Antibody Fv design against a Polyangium STAS/SEC14 domain

The target is a STAS/SEC14 domain-containing protein from Polyangium, and the sequence used may be just one domain of it. The site is a mostly helical surface where hydrophobic side chains lie among arginines and lysines.

Target sequence: MQHDTPHIVAIGPAHRLTFEPPDLVVLSWNGEVEPEHMRAFYDVLADVSGGRQLLVLLDMTRTIEPGSKTRKMAVEDPRTQLMGALALVNASFRMRVIVTMMDKAVSIFRGQTRRTTCFDDERAAREWLATQRPHLSRIDLASAS

Starting Fv: VH: QVQLVQSGAEVKKPGSSVKVSCKASGYTFKDYSMHWVRQAPGQGLEWIGYIEPLYDITEYNQKFKDKATITADESTNTAYMELSSLRSEDTAVYYCARLDLISGYWGQGTLVTVSS VL: DIQMTQSPSTLSASVGDRVTITCSASSSVEDLHWYQQKPGKAPKLLIYTTDKLQSGVPARFSGSGSGTEFTLTISSLQPDDFATYYCHQDQGPLSTFGQGTKVEVK

Backbone model:
Amino acid sequence: MQHDTPHIVAIGPAHRLTFEPPDLVVLSWNGEVEPEHMRAFYDVLADVSGGRQLLVLLDMTRTIEPGSKTRKMAVEDPRTQLMGALALVNASFRMRVIVTMMDKAVSIFRGQTRRTTCFDDERAAREWLATQRPHLSRIDLASAS
Amino acid sequence: QVQLVQSGAEVKKPGSSVKVSCKASGYTFKDYSMHWVRQAPGQGLEWIGYIEPLYDITEYNQKFKDKATITADESTNTAYMELSSLRSEDTAVYYCARLDLISGYWGQGTLVTVSS
Amino acid sequence: DIQMTQSPSTLSASVGDRVTITCSASSSVEDLHWYQQKPGKAPKLLIYTTDKLQSGVPARFSGSGSGTEFTLTISSLQPDDFATYYCHQDQGPLSTFGQGTKVEVK
């Protein structure tokens, strides 16, 4: 996948990712998110990042909360650092709690704090993410592994 | 319904230690952080630290880093806080609490009295 | 660490008064929570995420603010509202409470 080429990626049978250059990833988590789906998502982030953090919009309208294996892998994989700002659209209360706890764990494990904000419509989420673009940084994952 | 039930009051001598328990029910224990908060007589709330069982994380207020040890036992859905080298200024009510966003669930409090 | 400073520390008021309590953070926080505590009882959550009322909390309570400055307002103080109020932030790995504001009978 090219850093500057818009494209759509299927993740498992139901999830859908759209990359919008230069730095926006829009992901719909439709149904249950398994560990392999999270790994595939991180693979795409690494592929499109060009060594920089990304703006990520998660559409959670149809998301079933992930099990403990998926949540643990999502925090422990160092590629989680590629998410510079995270917008949650239509996240349930339970998903907001889960993501808040994951953000705290990432902060402890990686020394990074990312901004996560909830919205009830995609347009507001996109506007907010655009304001976060100046805060994106370069990430060198090779030195972390 | 979420319930946090703490162990009973303790009277301790200076220099000893105490271990307070907090048994959780009504939710999946490993899915949430458990916090410890103290309140000395006539004083405000003071955050001690927390445990996140899912990620094997503990973090402490710097003031309590050498005083408190927070652990959890997922098999019994119980969090613990041990206080060491007790002094009279450690006399307080100690609360366990789920503080994640809108969770505001508190144990009943455990009075620890440190006196000769 | 983010320090939370409440003002005033003590407030004398009469039933029917409009009461305003402020909480200042040493650095920007996204969301702030408010607790009420009566003697001998555990704290009770009133307001979460800055401006949302917890279930069962009377509508005379409201919260507002952003950045480093936050406010709890009681529009018309009732006898049940004489208590101590704490602001609380839980952003990042560390959590902090304000020092408390005691609202007492004038």
């Amino acid at each position: 996948m090219q850093h500057d080429t818009p494209h759509i990626v299927a993740i498992g049978p139901a999830h859908r990712l759209t990359f919008e250059p230069p730095d926006l990833v829009v992901l719909s988590w439709n149904g249950e998110v398994e560990p392999e789906h999270m790994r595939a998502f991180y693979d795409v982030l690494a592929d499109v990042s060009g060594g920089r953090q990304l703006l990520v919009l998660l559409d959670m309208t149809r998301t079933i909360e992930p099990g403990s294996k998926t949540r643990k892998m999502a925090v422990e994989d160092p590629r989680t650092q590629l998410m510079g700002a995270l917008a949650l659209v239509n996240a349930s209360f339970r998903m907001r709690v889960i993501v808040t706890m994951m953000d705290k764990a990432v902060s402890i494990f990686r020394g990074q704090t990312r901004r996560t904000t909830c919205f009830d419509d995609e347009r507001a989420a996109r506007e907010w993410l655009a304001t976060q673009r100046p805060h994106l940084s370069r990430i060198d994952l090779a030195s972390a592994s | 319904q979420v319930q946090l039930v703490q162990s009973g009051a303790e009277v301790k001598k200076p220099g000893s230690s105490v271990k307070v328990s907090c048994k959780a029910s009504g939710y999946t224990f490993k899915d949430y952080s458990m916090h410890w908060v103290r309140q000395a007589p006539g004083q405000g709330l003071e955050w001690i630290g927390y445990i996140e069982p899912l990620y094997d994380i503990t973090e402490y207020n710097q003031k309590f880093k050498d005083k408190a040890t927070i652990t959890a036992d997922e098999s019994t859905n119980t969090a613990y806080m041990e206080l060491s080298s007790l002094r009279s200024e450690d006399t307080a009510v100690y609360y366990c609490a789920r503080l994640d966003l809108i969770s505001g669930y508190w144990g009943q409090g455990t009075l620890v009295t440190v006196s000769s | 660490d983010i320090q939370m400073t409440q003002s005033p520390s003590t407030l004398s008021a009469s039933v029917g008064d409009r009461v305003t309590i402020t909480c200042s953070a040493s650095s920007s926080v996204e969301d702030l929570h408010w607790y009420q505590q009566k003697p001998g009882k555990a704290p009770k959550l009133l307001i979460y995420t800055t401006d949302k009322l917890q279930s069962g909390v009377p509508a005379r309570f409201s919260g507002s603010g952003s950045g480093t400055e936050f406010t709890l307002t009681i529009s018309s103080l009732q006898p049940d509202d004489f208590a101590t109020y704490y602001c609380h932030q839980d952003q990042g790995p560390l959590s902090t409470f304000g020092q408390g504001t005691k609202v007492e009978v004038k």

All structures here are computed, and so is every verdict on whether a mutation helps, hurts or leaves binding alone. Numbering is sequential along each chain. Antibody residues are labelled heavy or light, and unlabelled residues belong to the target. Each step is made on the current lead, initially the starting Fv, and compared with it.

Step 1 combines heavy Glu52→Leu and heavy Tyr55→Asn in CDR-H2 with light Asp90→Tyr in CDR-L3. Heavy Glu52 grazes Met101, Lys104 and Ala105, heavy Tyr55 lies against Lys72, Val75, Ala105 and Phe109, and light Asp90 forms a salt bridge and a backbone hydrogen bond with Lys104. The variant ranks far lower, with no reliable docking. Losing an aromatic ring and a charge pair together could explain this.

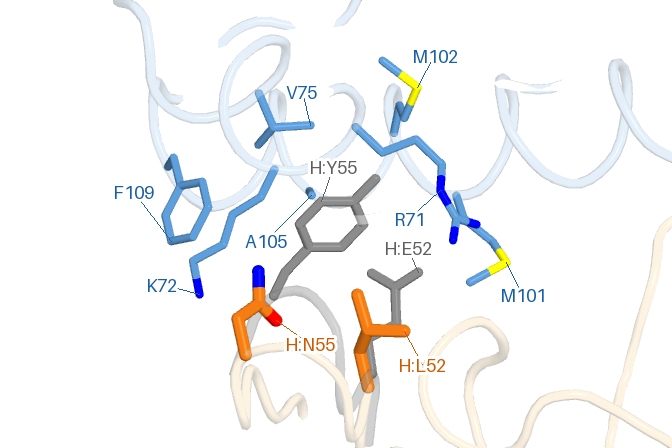
Heavy Tyr55→Asn and Glu52→Leu overlaid on the earlier pose near Val75, Met101 and Phe109, with old side chains gray, new ones orange and target residues blue. Here and below, any dashes link polar atoms that lie close in one sampled model; some don't hold up in repeat predictions, and the text doesn't count them.

Step 2 makes heavy Asp31→Arg, heavy Glu52→Gln and heavy Ile102→Glu. Heavy Asp31 in CDR-H1 pairs with Arg71, heavy Glu52 makes only glancing contacts, and heavy Ile102 in CDR-H3 rests on Phe93. Binding is predicted to suffer badly, and no dependable pose emerges. Plausibly the arginine repels Arg71 and the glutamate suits Phe93 poorly.

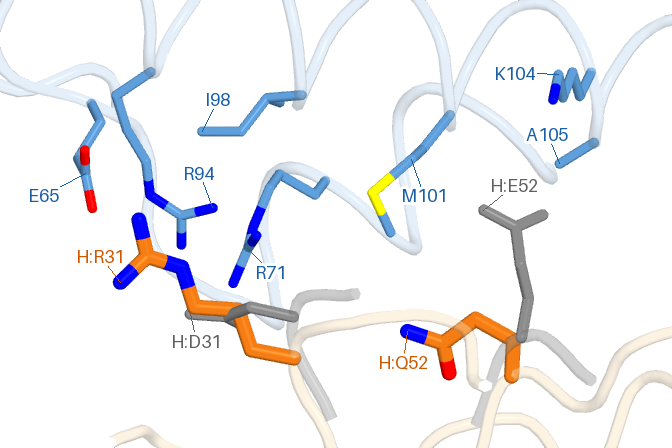
Heavy Asp31→Arg and Glu52→Gln overlaid on the earlier pose, with Glu65, Arg71, Arg94 and Met101.

Step 3 makes light Asp31→Glu in CDR-L1, with light Asp90→Asn and light Gly92→Asn in CDR-L3. Light Asp31 brushes Arg96, light Asp90 pairs with Lys104, and light Gly92 just reaches that lysine. The modelled interface improves, and the variant becomes the current lead.

Light Asn90 keeps the backbone hydrogen bond to Lys104 and replaces the salt bridge with a neutral hydrogen bond. Light Asn92 hydrogen-bonds to Ser107 and the Asp103 backbone and lies against Lys104 and Thr113, while light Glu31 has no stable contact. Heavy Tyr55 also gains Arg71 and Met101, although heavy Tyr32 loses its hydrogen bond to Arg94 and heavy Asp31 comes near the like-charged Glu65. The new polar contacts may drive the gain, but no single mutation can be credited.

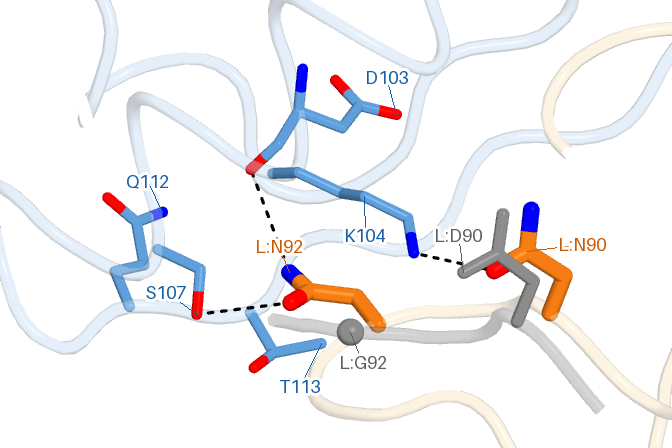
Light Gly92→Asn and Asp90→Asn with Asp103, Lys104, Ser107 and Thr113.

Step 4 is light Pro93→Thr, at a CDR-L3 position that in the current lead only skims Lys104 and Ser107. This is predicted to improve binding greatly, and the variant takes over as the current lead, keeping the step 3 mutations.

Light Thr93 settles against Met101 and Lys104, and the pose shifts. Heavy Tyr50 now reaches Met101, and heavy Asp31 and heavy Tyr55 gain backbone hydrogen bonds with Arg71. In exchange, heavy Asp31 gives up packing and a salt bridge with Arg94, and heavy Tyr32 leaves Val97. Removing the proline ring may free the loop and let both chains seat better around Met101.

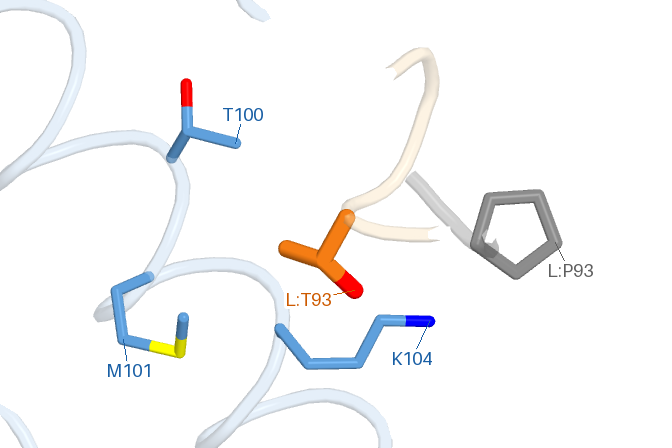
Light Pro93→Thr with Thr100, Met101 and Lys104, the old binder overlaid on the new pose.

Step 5 brings together heavy Ser33→Phe, light Glu30→Asp and light Thr50→Ala. Heavy Ser33 in CDR-H1 lightly touches Met101, light Glu30 in CDR-L1 grazes Thr116 and Thr117, and light Thr50 in CDR-L2 has no lasting contact. The result ranks far lower and cannot be placed with confidence. Phenylalanine is much the largest change and may crowd Met101.

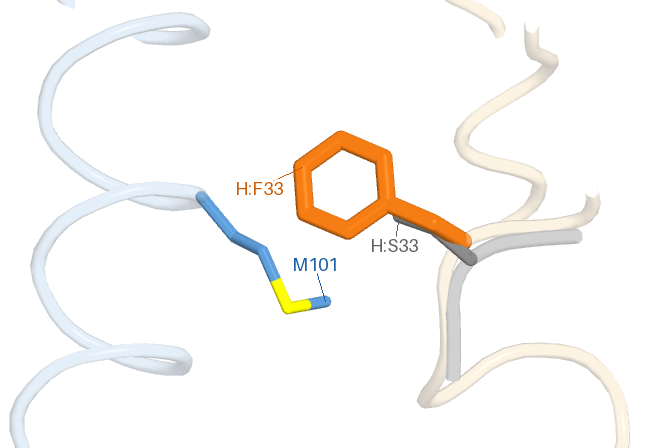
Heavy Ser33→Phe beside Met101.

Step 6 pairs heavy Ser33→Phe and light Thr50→Ala with heavy Lys30→Asp. The serine borders Met101, the threonine has no steady partner, and the lysine, in CDR-H1, brushes Ser68. Again the modelled interface deteriorates sharply, leaving no trustworthy pose. Suspicion falls on the two mutations shared with step 5, particularly the bulky ring.

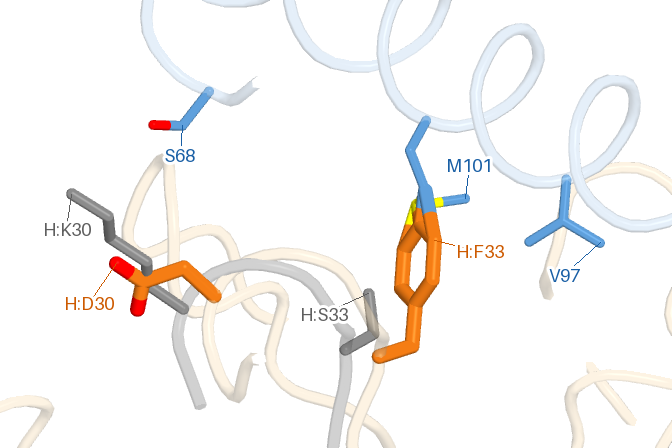
Heavy Ser33→Phe and Lys30→Asp with Ser68, Val97 and Met101.

Step 7 makes heavy Tyr32→Asn, heavy Glu52→Gly and heavy Ile57→Val. The tyrosine leans on Arg94, the glutamate now rests on Met101, and the isoleucine, in CDR-H2, covers Ala105, Ile108 and Phe109. The mutations are predicted to impair binding severely, and the docking is uncertain. All three shrink a contacting side chain, so lost packing is a likely cause.

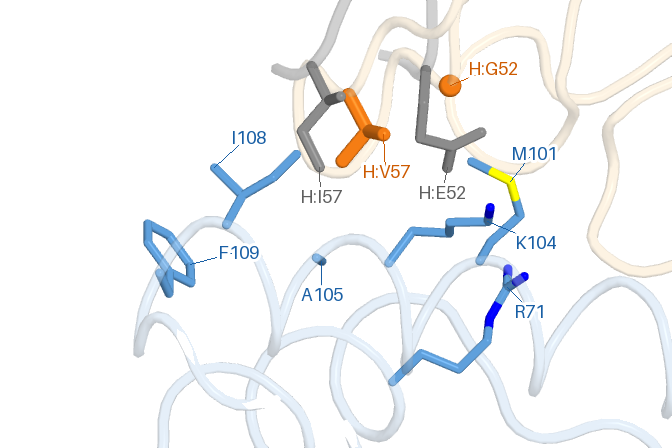
Heavy Ile57→Val and Glu52→Gly with Met101, Ala105, Ile108 and Phe109.

Step 8 is light Thr50→Ala alone, at a position with no regular target contact. The ranking is about the same, and the current lead stays. The alanine also makes no stable contact, while heavy Asp100 picks up Val97. This mutation therefore seems an unlikely cause of the losses in steps 5 and 6.

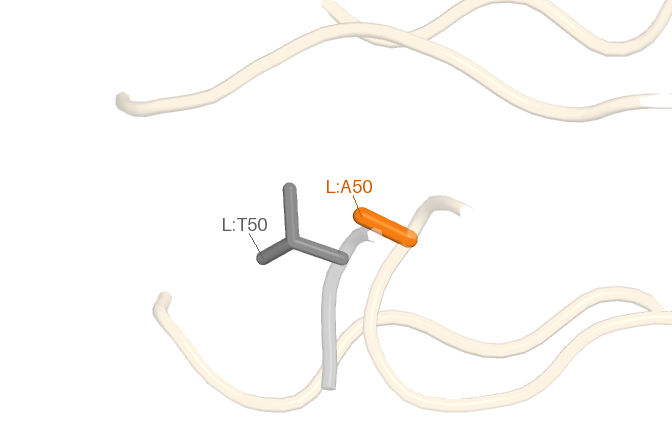
Light Thr50→Ala, with no target residue near enough to draw.

Step 9 combines heavy Tyr50→Val, heavy Leu54→Thr and heavy Ile102→Phe. The original residues lie against Met101, against Ser68 and Arg71, and against Phe93 and Arg94, respectively. The variant falls far below the current lead and has no credible pose. The smaller CDR-H2 residues may leave gaps, or the phenylalanine may not fit, but these effects cannot be separated.

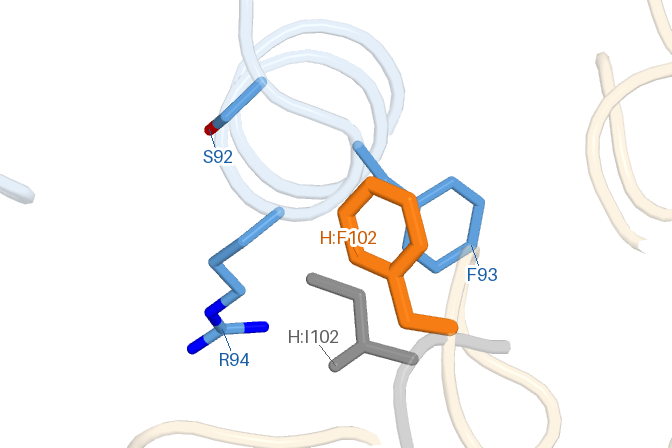
Heavy Ile102→Phe overlaid on the earlier pose, with Ser92, Phe93 and Arg94.

Step 10 makes heavy Ile57→Lys along with two reversions, light Glu31→Asp and light Asn92→Gly. Heavy Ile57 covers Ala105, Ile108 and Phe109. In the current lead, light Glu31 forms a salt bridge with Arg96 and light Asn92 only grazes Lys104. Predicted binding drops steeply, with no settled placement. Lysine brings charge to a hydrophobic patch, and the shorter aspartate may struggle to reach Arg96.

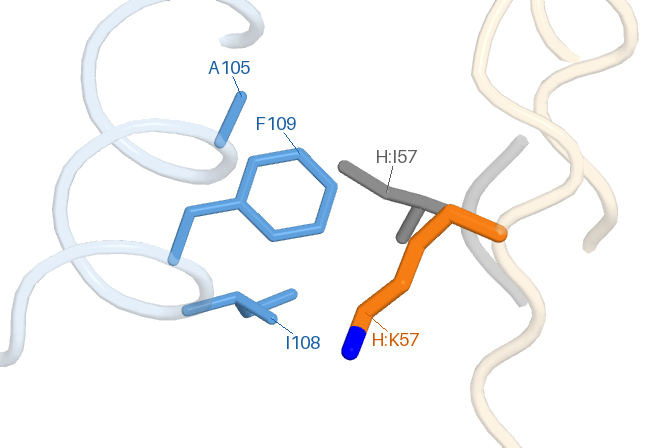
Heavy Ile57→Lys overlaid on the earlier pose, with Ala105, Ile108 and Phe109.

Step 11 makes heavy Tyr32→Thr, heavy Tyr55→Ile and heavy Glu59→Asp. Heavy Tyr32 leans on Arg94, and heavy Glu59 in CDR-H2 packs and pairs with Lys104. Heavy Tyr55 hydrogen-bonds to the Arg71 backbone and nestles among Arg71, Val75, Met101, Met102 and Ala105. The modelled interface deteriorates greatly, and no pose is convincing. Each replacement is shorter and may fall short of the original partners.

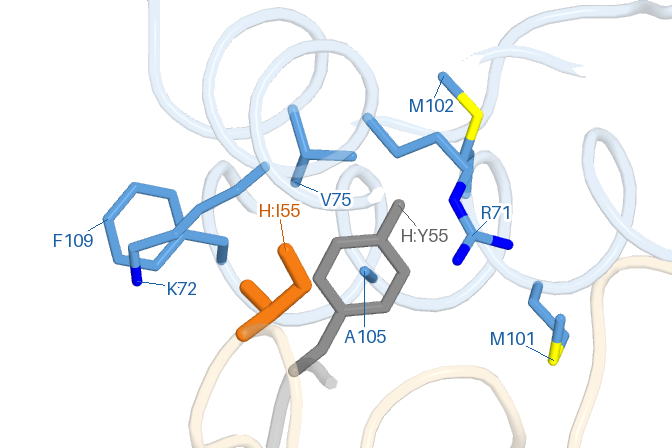
Heavy Tyr55→Ile with Arg71, Val75, Met101, Met102 and Ala105.

Step 12 is light Glu30→Leu, replacing a residue in faint contact with Thr116 and Thr117. Predicted binding is essentially unchanged, and the mutation is not kept. The leucine finds no steady partner, while heavy Asp100 gains a salt bridge with Arg94. This edge of the interface appears to contribute little.

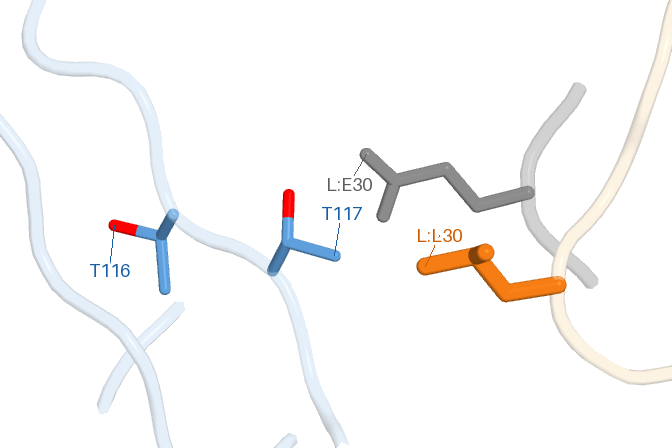
Light Glu30→Leu near Thr116 and Thr117.

Step 13 is heavy Tyr55→Met alone, replacing the ring that sits among Val75, Met101, Met102 and Ala105 and hydrogen-bonds to the Arg71 backbone. The variant ranks lower. Methionine touches Arg71, Lys72, Val75 and Ala105, but loses the hydrogen bond and the contacts with Met101 and Met102. Hydrophobicity alone seems insufficient here, since tyrosine supplies both a broad ring and a hydroxyl.

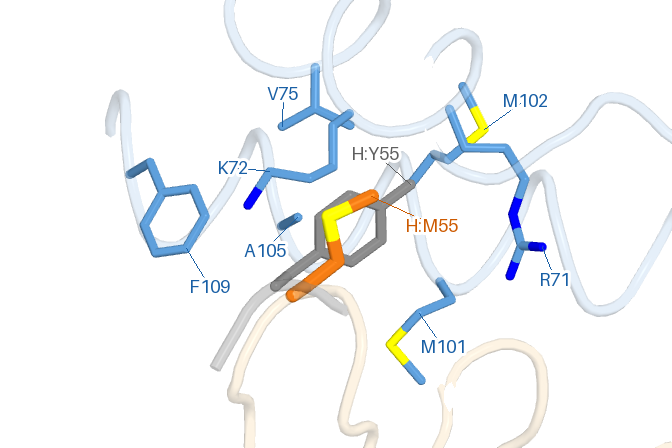
Heavy Tyr55→Met with Arg71, Lys72, Val75, Met101 and Met102.

Step 14 combines heavy Glu52→Phe, heavy Leu54→Glu and light Glu30→Ser. These positions respectively rest on Met101, lie against Ser68 and Arg71, and graze Thr116 and Thr117. The combination is predicted to impair binding heavily.

Heavy Phe52 still touches Met101, heavy Glu54 forms a salt bridge with Arg71, and light Ser30 has no stable contact. However, Arg71 loses its backbone hydrogen bond with heavy Asp31 and its packing with heavy Tyr55, and heavy Ile57 moves from Ile108 toward Lys104. The new charge pair apparently does not make up for the disturbance around it.

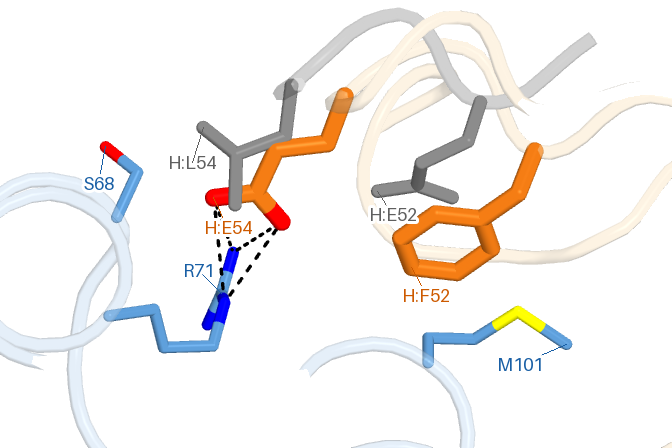
Heavy Leu54→Glu and Glu52→Phe with Ser68, Arg71 and Met101.

Step 15 is heavy Lys30→Asp alone, where the lysine just reaches Ser68. The variant ranks about level with the current lead, which is retained. The aspartate has no lasting contact, and light Tyr48 loses touch with Phe93. With both of its step 6 companions neutral on their own, heavy Ser33→Phe is the probable cause of that loss.

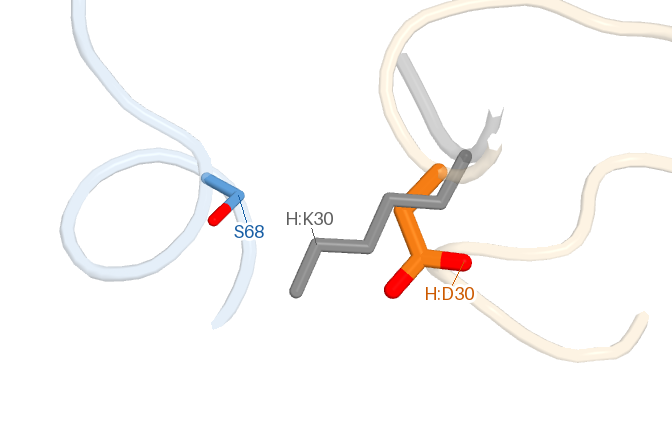
Heavy Lys30→Asp near Ser68.

Step 16 makes heavy Tyr55→Val, light Tyr48→Asp and light Asn92→Tyr. Heavy Tyr55 spans the surface from Arg71 to Ala105, the framework residue light Tyr48 rests on Phe93, and light Asn92 grazes Lys104. The modelled interface deteriorates markedly.

In a shifted pose, heavy Val55 reaches only Lys72 and Val75. Light Asp48 pairs with Arg96, and light Tyr92 touches Thr113 and makes a hydrogen bond to Arg115 and a backbone one with Lys104. Heavy Tyr50 and heavy Glu59 trade their packing on Met101 and Lys104 for Ile108. The added polar contacts seem a poor exchange for packing on Met101 and Phe93.

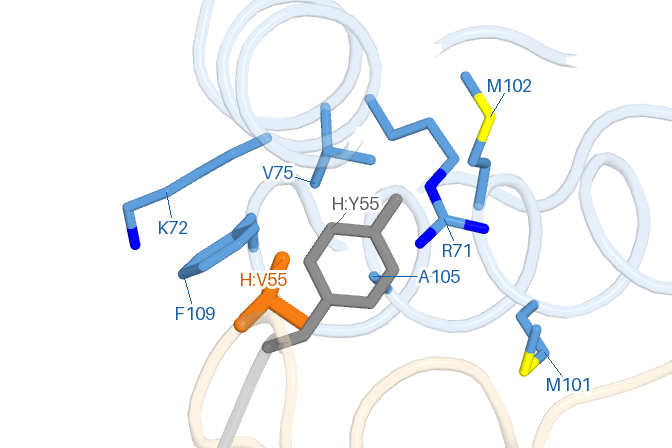
Heavy Tyr55→Val with Arg71, Lys72, Val75 and Met101.

Step 17 combines heavy Ile57→Lys, heavy Ile102→Pro and light Thr93→Tyr. Heavy Ile57 covers Ala105, Ile108 and Phe109, heavy Ile102 meets Phe93 and Arg94, and light Thr93 sits against Met101 and Lys104. The variant ranks far lower and yields no reliable complex. Charge on the hydrophobic patch, a constrained CDR-H3 and crowding near Met101 could each contribute.

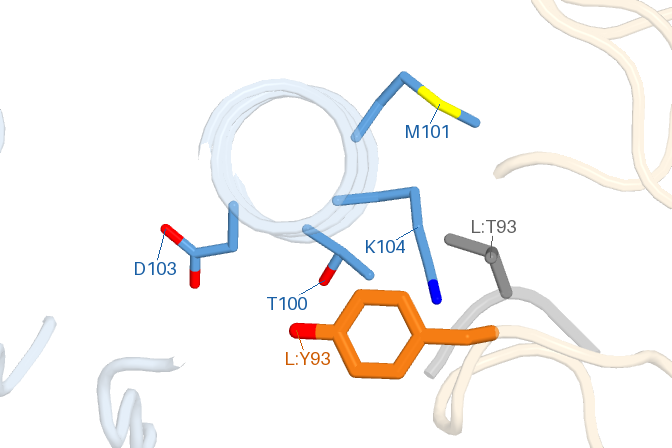
Light Thr93→Tyr overlaid on the earlier pose, with Thr100, Met101, Asp103 and Lys104.

The best design overall is the step 4 lead, carrying light Asp31→Glu, Asp90→Asn, Gly92→Asn and Pro93→Thr with an unchanged heavy chain. It ranks far higher than the start, and its interface is predicted with confidence.

Final Fv: VH: QVQLVQSGAEVKKPGSSVKVSCKASGYTFKDYSMHWVRQAPGQGLEWIGYIEPLYDITEYNQKFKDKATITADESTNTAYMELSSLRSEDTAVYYCARLDLISGYWGQGTLVTVSS VL: DIQMTQSPSTLSASVGDRVTITCSASSSVEELHWYQQKPGKAPKLLIYTTDKLQSGVPARFSGSGSGTEFTLTISSLQPDDFATYYCHQNQNTLSTFGQGTKVEVK

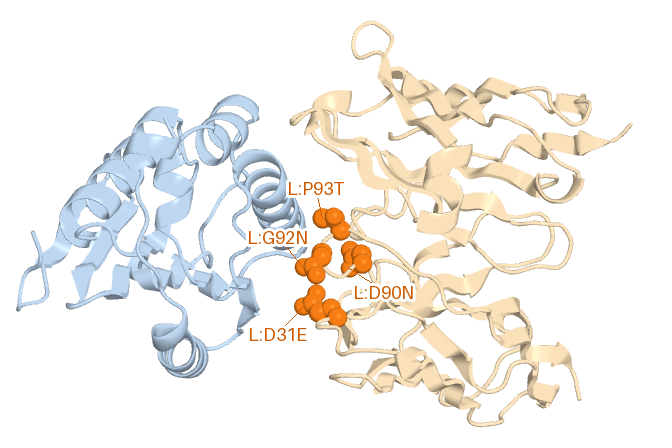
The final complex, with the target pale blue, the binder pale orange and side chains that differ from the start as orange spheres.

The predictions favor close packing around Met101, supplied by heavy Tyr50, Glu52 and Tyr55 and light Thr93. Single mutations give the firmest evidence: threonine is preferred to proline at light 93, and tyrosine to methionine at heavy 55, where the ring packs broadly and bonds to the Arg71 backbone.

The remaining preferences rest on modelled contacts and combined mutations. They favor aliphatic side chains at heavy 57 for Ala105, Ile108 and Phe109, at heavy 54 beside Arg71, and at heavy 101 and 102 for Phe93, with tyrosines at light 48 and heavy 32 for Phe93 and Arg94. Acidic residues suit the surrounding positive charges: heavy Asp31 for Arg71, heavy Glu59 for Lys104 and light Glu31 for Arg96. Heavy 30, light 30 and light 50 each tolerate the substitution tested alone. The predictions argue against bulk at heavy 33, lysine at heavy 57, shrinking the contacting tyrosines, and giving up hydrophobic packing to gain a salt bridge.